Our target was a protein from Ponticaulis containing an Activator of Hsp90 ATPase homologue 1/2-like C-terminal domain. Its site offered a strand to pair with and a neighbouring helical surface to pack against.

The target sequence was: MAKPARPAGCLFQGRGMTMTQTGMLHRTTVLEKSFGVGVAKVFAAWADLDKRSQWNSPSDEVVIKYTEDDFSVGGKDVSLCLVGDQILAEVVGVYHDIVPEERIVYTEIIKTGEGFMLGISQVSVGFTATEAGTDMVVTLQTVALAGGEIIDEVAAGWTASMGKLEEVLAG

The starting binder, 65 residues long, was: MIFRDGNIVSEIVFDREKKRAIIKAINEETGKSVEEEVKAKSKSDLFGEIAIKNMEIALRYLRPR

The binder's first strand ran along target residues R27 to K33, while its helix met the target's helical stretch from D152 to E167 and a patch around F12. Every structure and binding outcome here was computed, and none was measured. We compared each variant with the parent sequence, meaning the best design up to that point. All mutations were in the binder.

## Variant 1: I52A

I52A shortened a helix residue that lay against target F12, R15 and M17. In the prediction, it seemed to help binding, and it was carried forward. A52 made no lasting contact, and binder M55, E56 and L59 lost contacts with target M17 or M19, while binder R4 gained one with target V30. Perhaps isoleucine had crowded this patch.

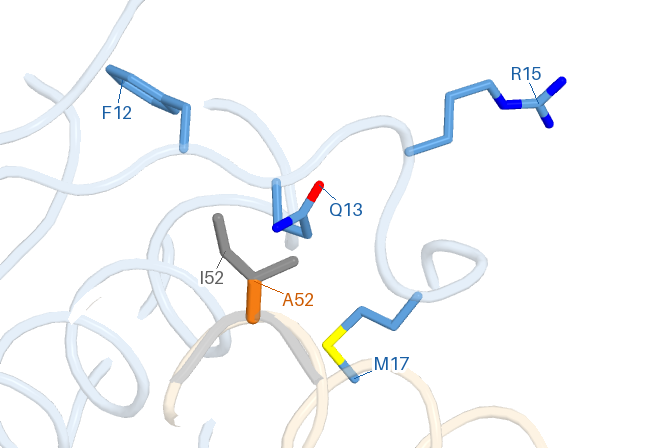
I52A beside target F12, R15 and M17, with the old side chain gray, the new one orange and target residues blue. Only one of the repeated predictions is pictured each time, with dashes for its possible hydrogen bonds; only those that persist from model to model count as bonds in the text.

## Variant 2: D5Y

D5Y replaced a first-strand aspartate that formed a salt bridge with target R27. The variant was predicted to engage the target far less strongly than the parent sequence did. It could not be placed reliably, possibly because a bulky, neutral ring could not replace the charge pairing.

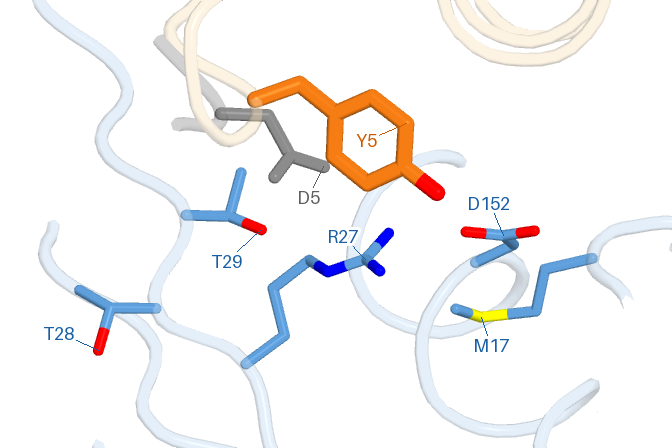
D5Y overlaid on the parent's pose, near target R27, T29 and D152.

## Variant 3: R63H and R65P

R63H and R65P changed two tail arginines, neither in steady contact with the target in the parent sequence. Together they made the modelled interaction much weaker. The new residues also stayed free, while binder F47 gained target E167 and binder F14 lost target K33. Those small shifts did not explain the drop.

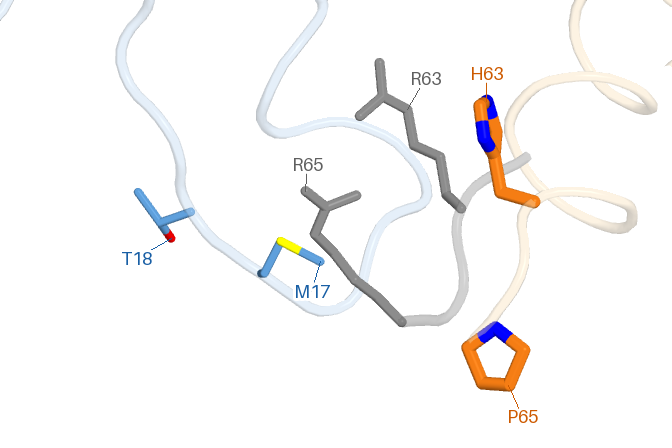
R63H and R65P with target M17 and T18.

## Variant 4: I12V

I12V trimmed a second-strand residue that only grazed target T159. For this binder, the mutation was predicted to hinder binding severely. No dependable pose emerged. So slight a contact hardly accounted for that, and I12 may instead have supported the binder's own fold.

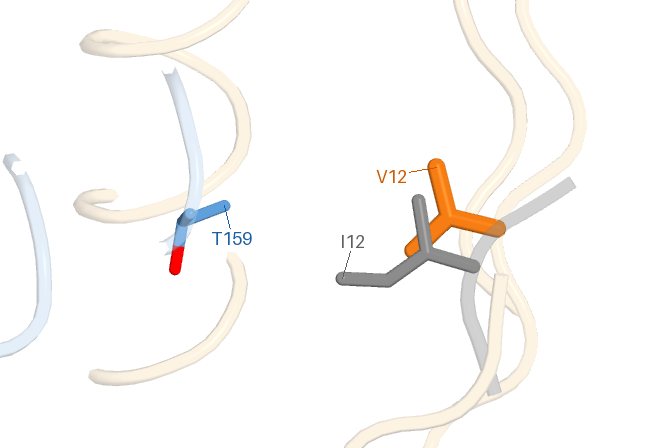
I12V next to target T159.

## Variant 5: F14A

F14A removed a second-strand ring that rested on target K33, G163 and E166. Predicted affinity stayed about level, and the parent sequence was kept. A14 had no steady partner, and binder R4 lost its packing against target V30. The ring's contacts apparently contributed little.

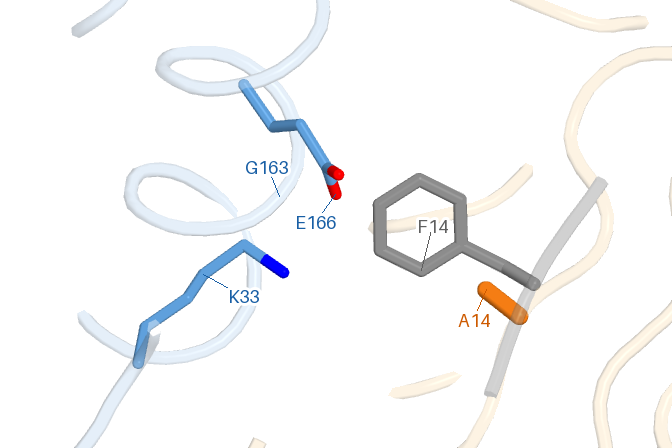
F14A with target K33, G163 and E166.

## Variant 6: F14H

F14H put a more polar ring in place of that same phenylalanine, which touched target K33, G163 and E166. It seemed binding-neutral in the prediction and was not kept. H14 just brushed target E166, and binder F47 picked up target E167. Again, position 14 looked tolerant.

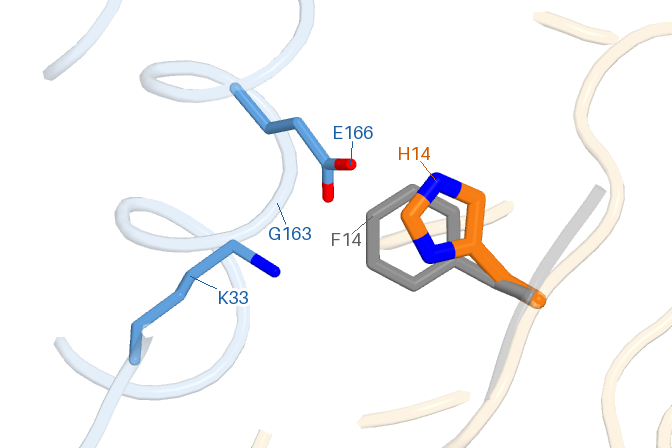
F14H with target K33, G163 and E166.

## Variant 7: E35T and A52V

E35T, in the fourth strand, and A52V, in the helix, changed two residues with no regular target contact. This variant engaged the target less strongly in the model than the parent sequence did. T35 made no steady contact, while V52 reached target F12. That fitted a preference for a small residue at 52, although the two mutations were never separated.

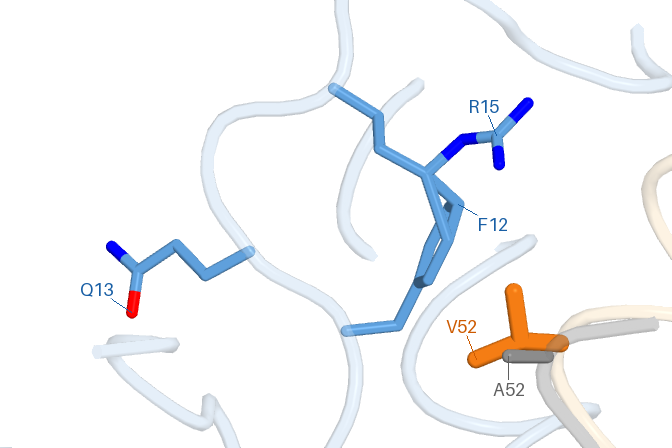
A52V near target F12, Q13 and R15.

## Variant 8: F47D

F47D put an acid where a helix phenylalanine had covered target A160, G163 and K164. Relative to the parent sequence, it made the predicted interaction stronger, and it was carried forward. D47 kept all three contacts, despite the like charge of target E167 nearby. Binder R16 gained a hydrogen bond to the target's G163 backbone, while binder F14 lost some packing. Attraction to the positive target K164 may have helped.

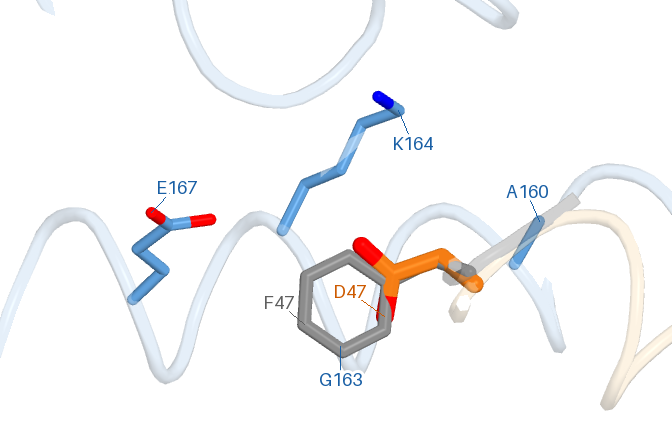
F47D among target A160, G163, K164 and E167.

## Variant 9: F3R

F3R replaced a first-strand ring that sat against target T29 and L31. It was predicted to hinder binding greatly. The binder found no convincing placement, probably because a long, charged side chain suited the nonpolar surface of target L31 poorly.

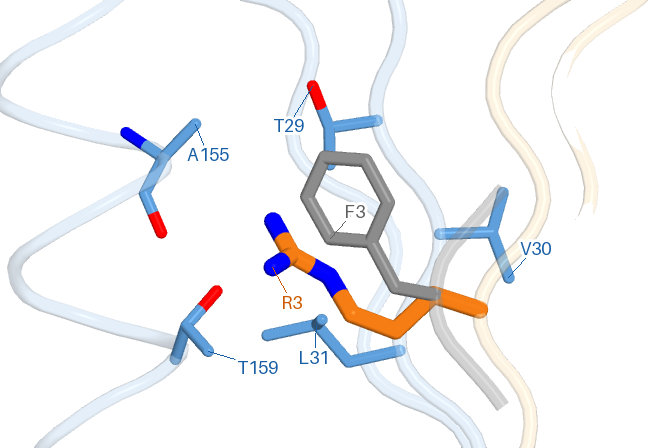
F3R overlaid on the parent's pose, near target T29, L31 and A155.

## Variant 10: M1D

M1D changed the binder's first residue, which nestled against target K33 and M162. Computed affinity fell sharply, and no trustworthy pose remained. An acid might seem a natural partner for lysine, but methionine's nonpolar packing likely mattered more.

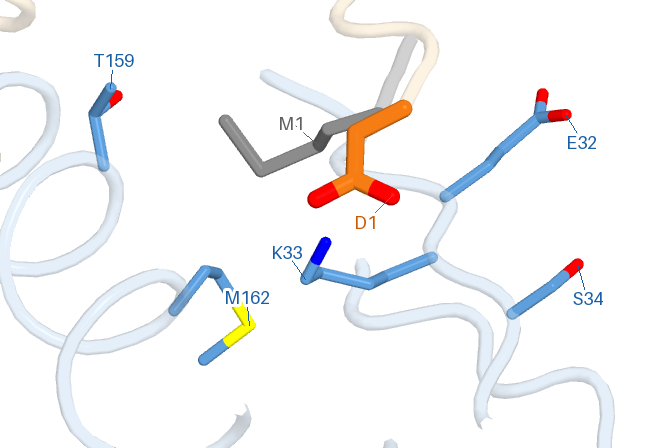
M1D overlaid on the parent's pose, near target K33, T159 and M162.

## Variant 11: R4N

R4N replaced a first-strand arginine that shared a backbone hydrogen bond with target V30 and a salt bridge with target E32. It seemed to hurt predicted binding badly, leaving the pose uncertain. Asparagine could in principle keep the backbone bond, so the lost charge was the likelier cause.

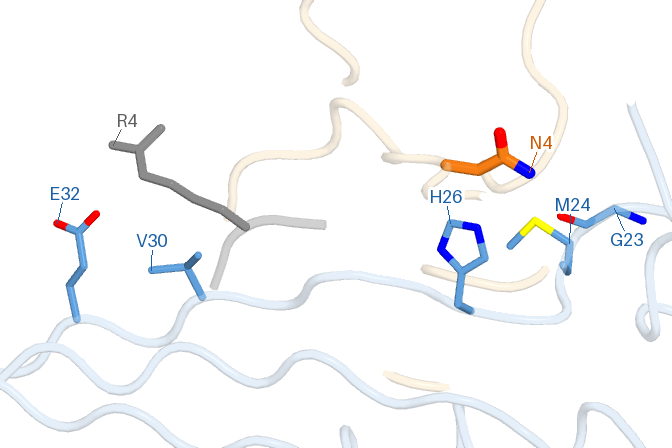
R4N overlaid on the parent's pose, near target V30 and E32.

## Variant 12: R4I and R60W

R4I removed the same partner of target V30 and E32, while R60W changed a helix residue with no stable target contact. The variant was expected to engage the target far less strongly than the parent sequence did. Its placement was unresolved. Losing the salt bridge fitted both results at position 4, although tryptophan may have contributed.

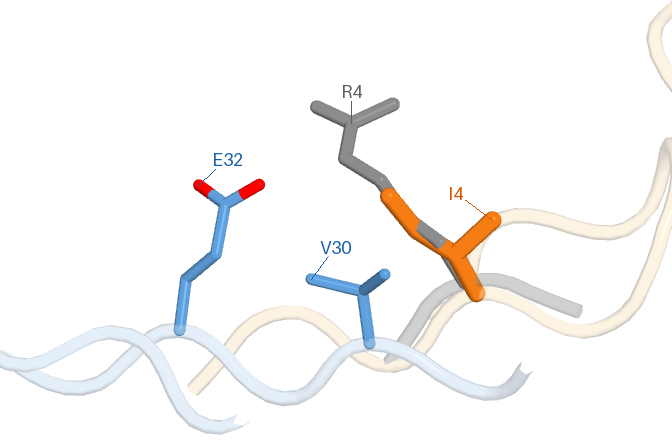
R4I overlaid on the parent's pose, near target V30 and E32.

## Variant 13: F3V

F3V put a small, branched side chain where the ring met target T29 and L31. It made the modelled interaction stronger and joined the parent sequence. V3 touched only target L31. Binder D5 now packed against target T29, though also nearing the like-charged target D152, and binder R16 formed a salt bridge with target E166. Unlike arginine, valine stayed nonpolar, and its preference for strands may have helped.

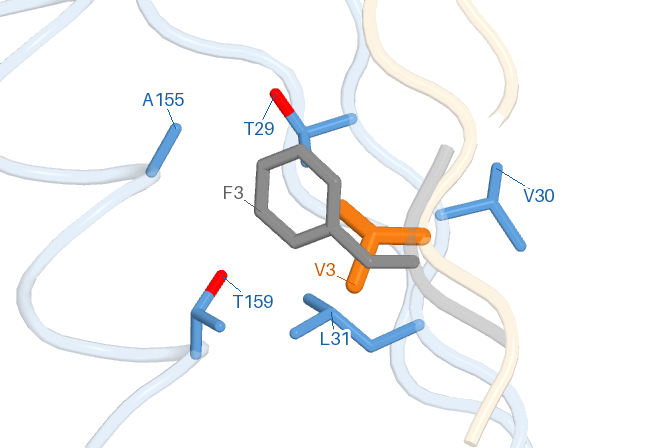
F3V beside target T29, L31 and A155.

## Variant 14: D47K

D47K reversed the charge of the helix residue facing target A160, G163 and K164. For this binder, it was predicted to hinder binding severely. K47 lost target G163, and binder S44 traded a hydrogen bond with target K164 for one with target D60. Repulsion between the two lysines was a plausible reason.

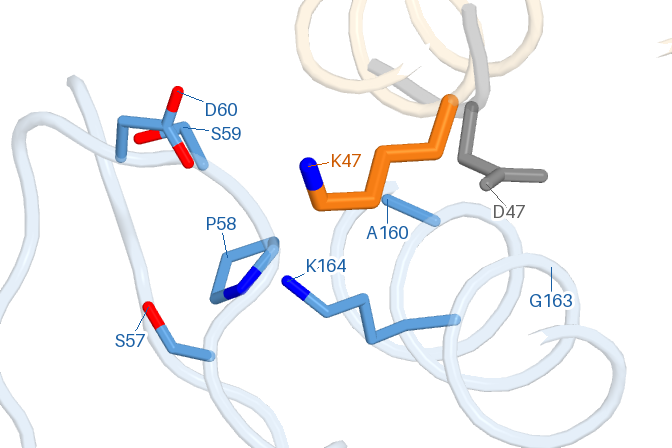
D47K near target D60, A160, G163 and K164.

## Variant 15: A51L

A51L enlarged a helix alanine tucked against target A156, T159 and A160. Predicted affinity dropped steeply. L51 retained only target A156, the pose shifted, and binder D5 and R16 lost polar bonds to the target. Leucine probably did not fit where the two helices came so close.

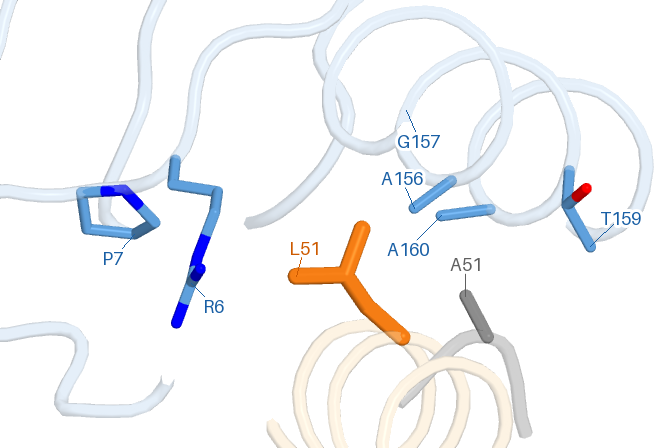
A51L against target A156, T159 and A160.

## Variant 16: D47Q and G48I

D47Q neutralized the residue lying on target A160, G163 and K164, and G48I enlarged its helix neighbour, which only skimmed target A160. The pair seemed to help predicted binding, and both were kept. Q47 held the old contacts and added a hydrogen bond to target E167, while I48 reached target L11 and F12. Nearby, binder F14 gained packing and binder R16 lost its bonds to target G163 and E166. Relief of charge repulsion, new nonpolar packing or both could have explained the gain.

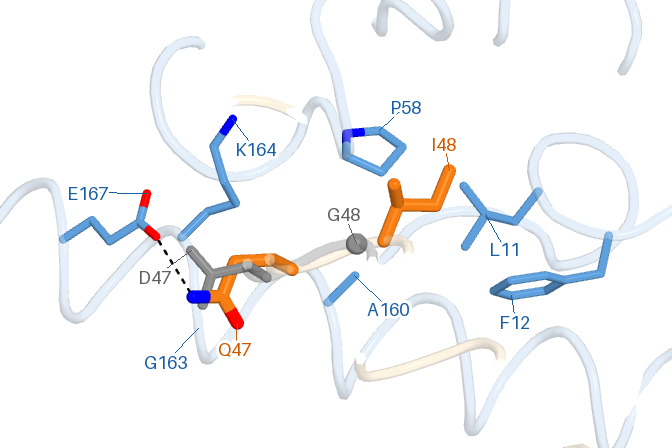
D47Q and G48I with target L11, F12, A160, K164 and E167.

## What this target wanted

The best design carried F3V, D47Q, G48I and I52A, with position 47 having begun as phenylalanine. It ranked far above the start in predicted binding, and its interface was modelled with confidence.

Its sequence was: MIVRDGNIVSEIVFDREKKRAIIKAINEETGKSVEEEVKAKSKSDLQIEIAAKNMEIALRYLRPR

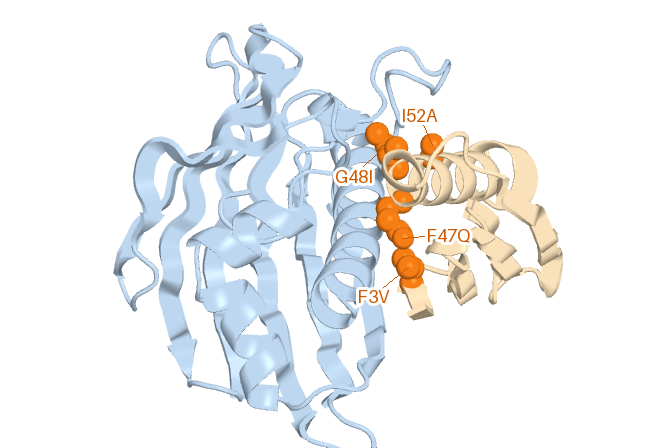
The final complex, with the target pale blue, the binder pale orange and side chains that differ from the start as orange spheres.

The predictions favored a binder strand paired through the backbones of I2, R4 and G6 with target E32, V30 and T28. Along it, they favored methionine at 1 against target K33 and M162, a compact nonpolar residue at 3 against target L31, and charges at 4 and 5 complementing target E32 and R27.

On the binder's helix, they favored alanine at 51 and 52, and either aspartate at 47 or, better, glutamine there together with isoleucine at 48. Binder position 14 tolerated both replacements tried.

The changes to avoid in the binder were an acid at 1, a positive charge at 3 or 47, bulk at 51, and loss of the salt bridges at 4 and 5. The predictions also favored leaving I12 and the tail arginines alone, for reasons the contacts did not reveal.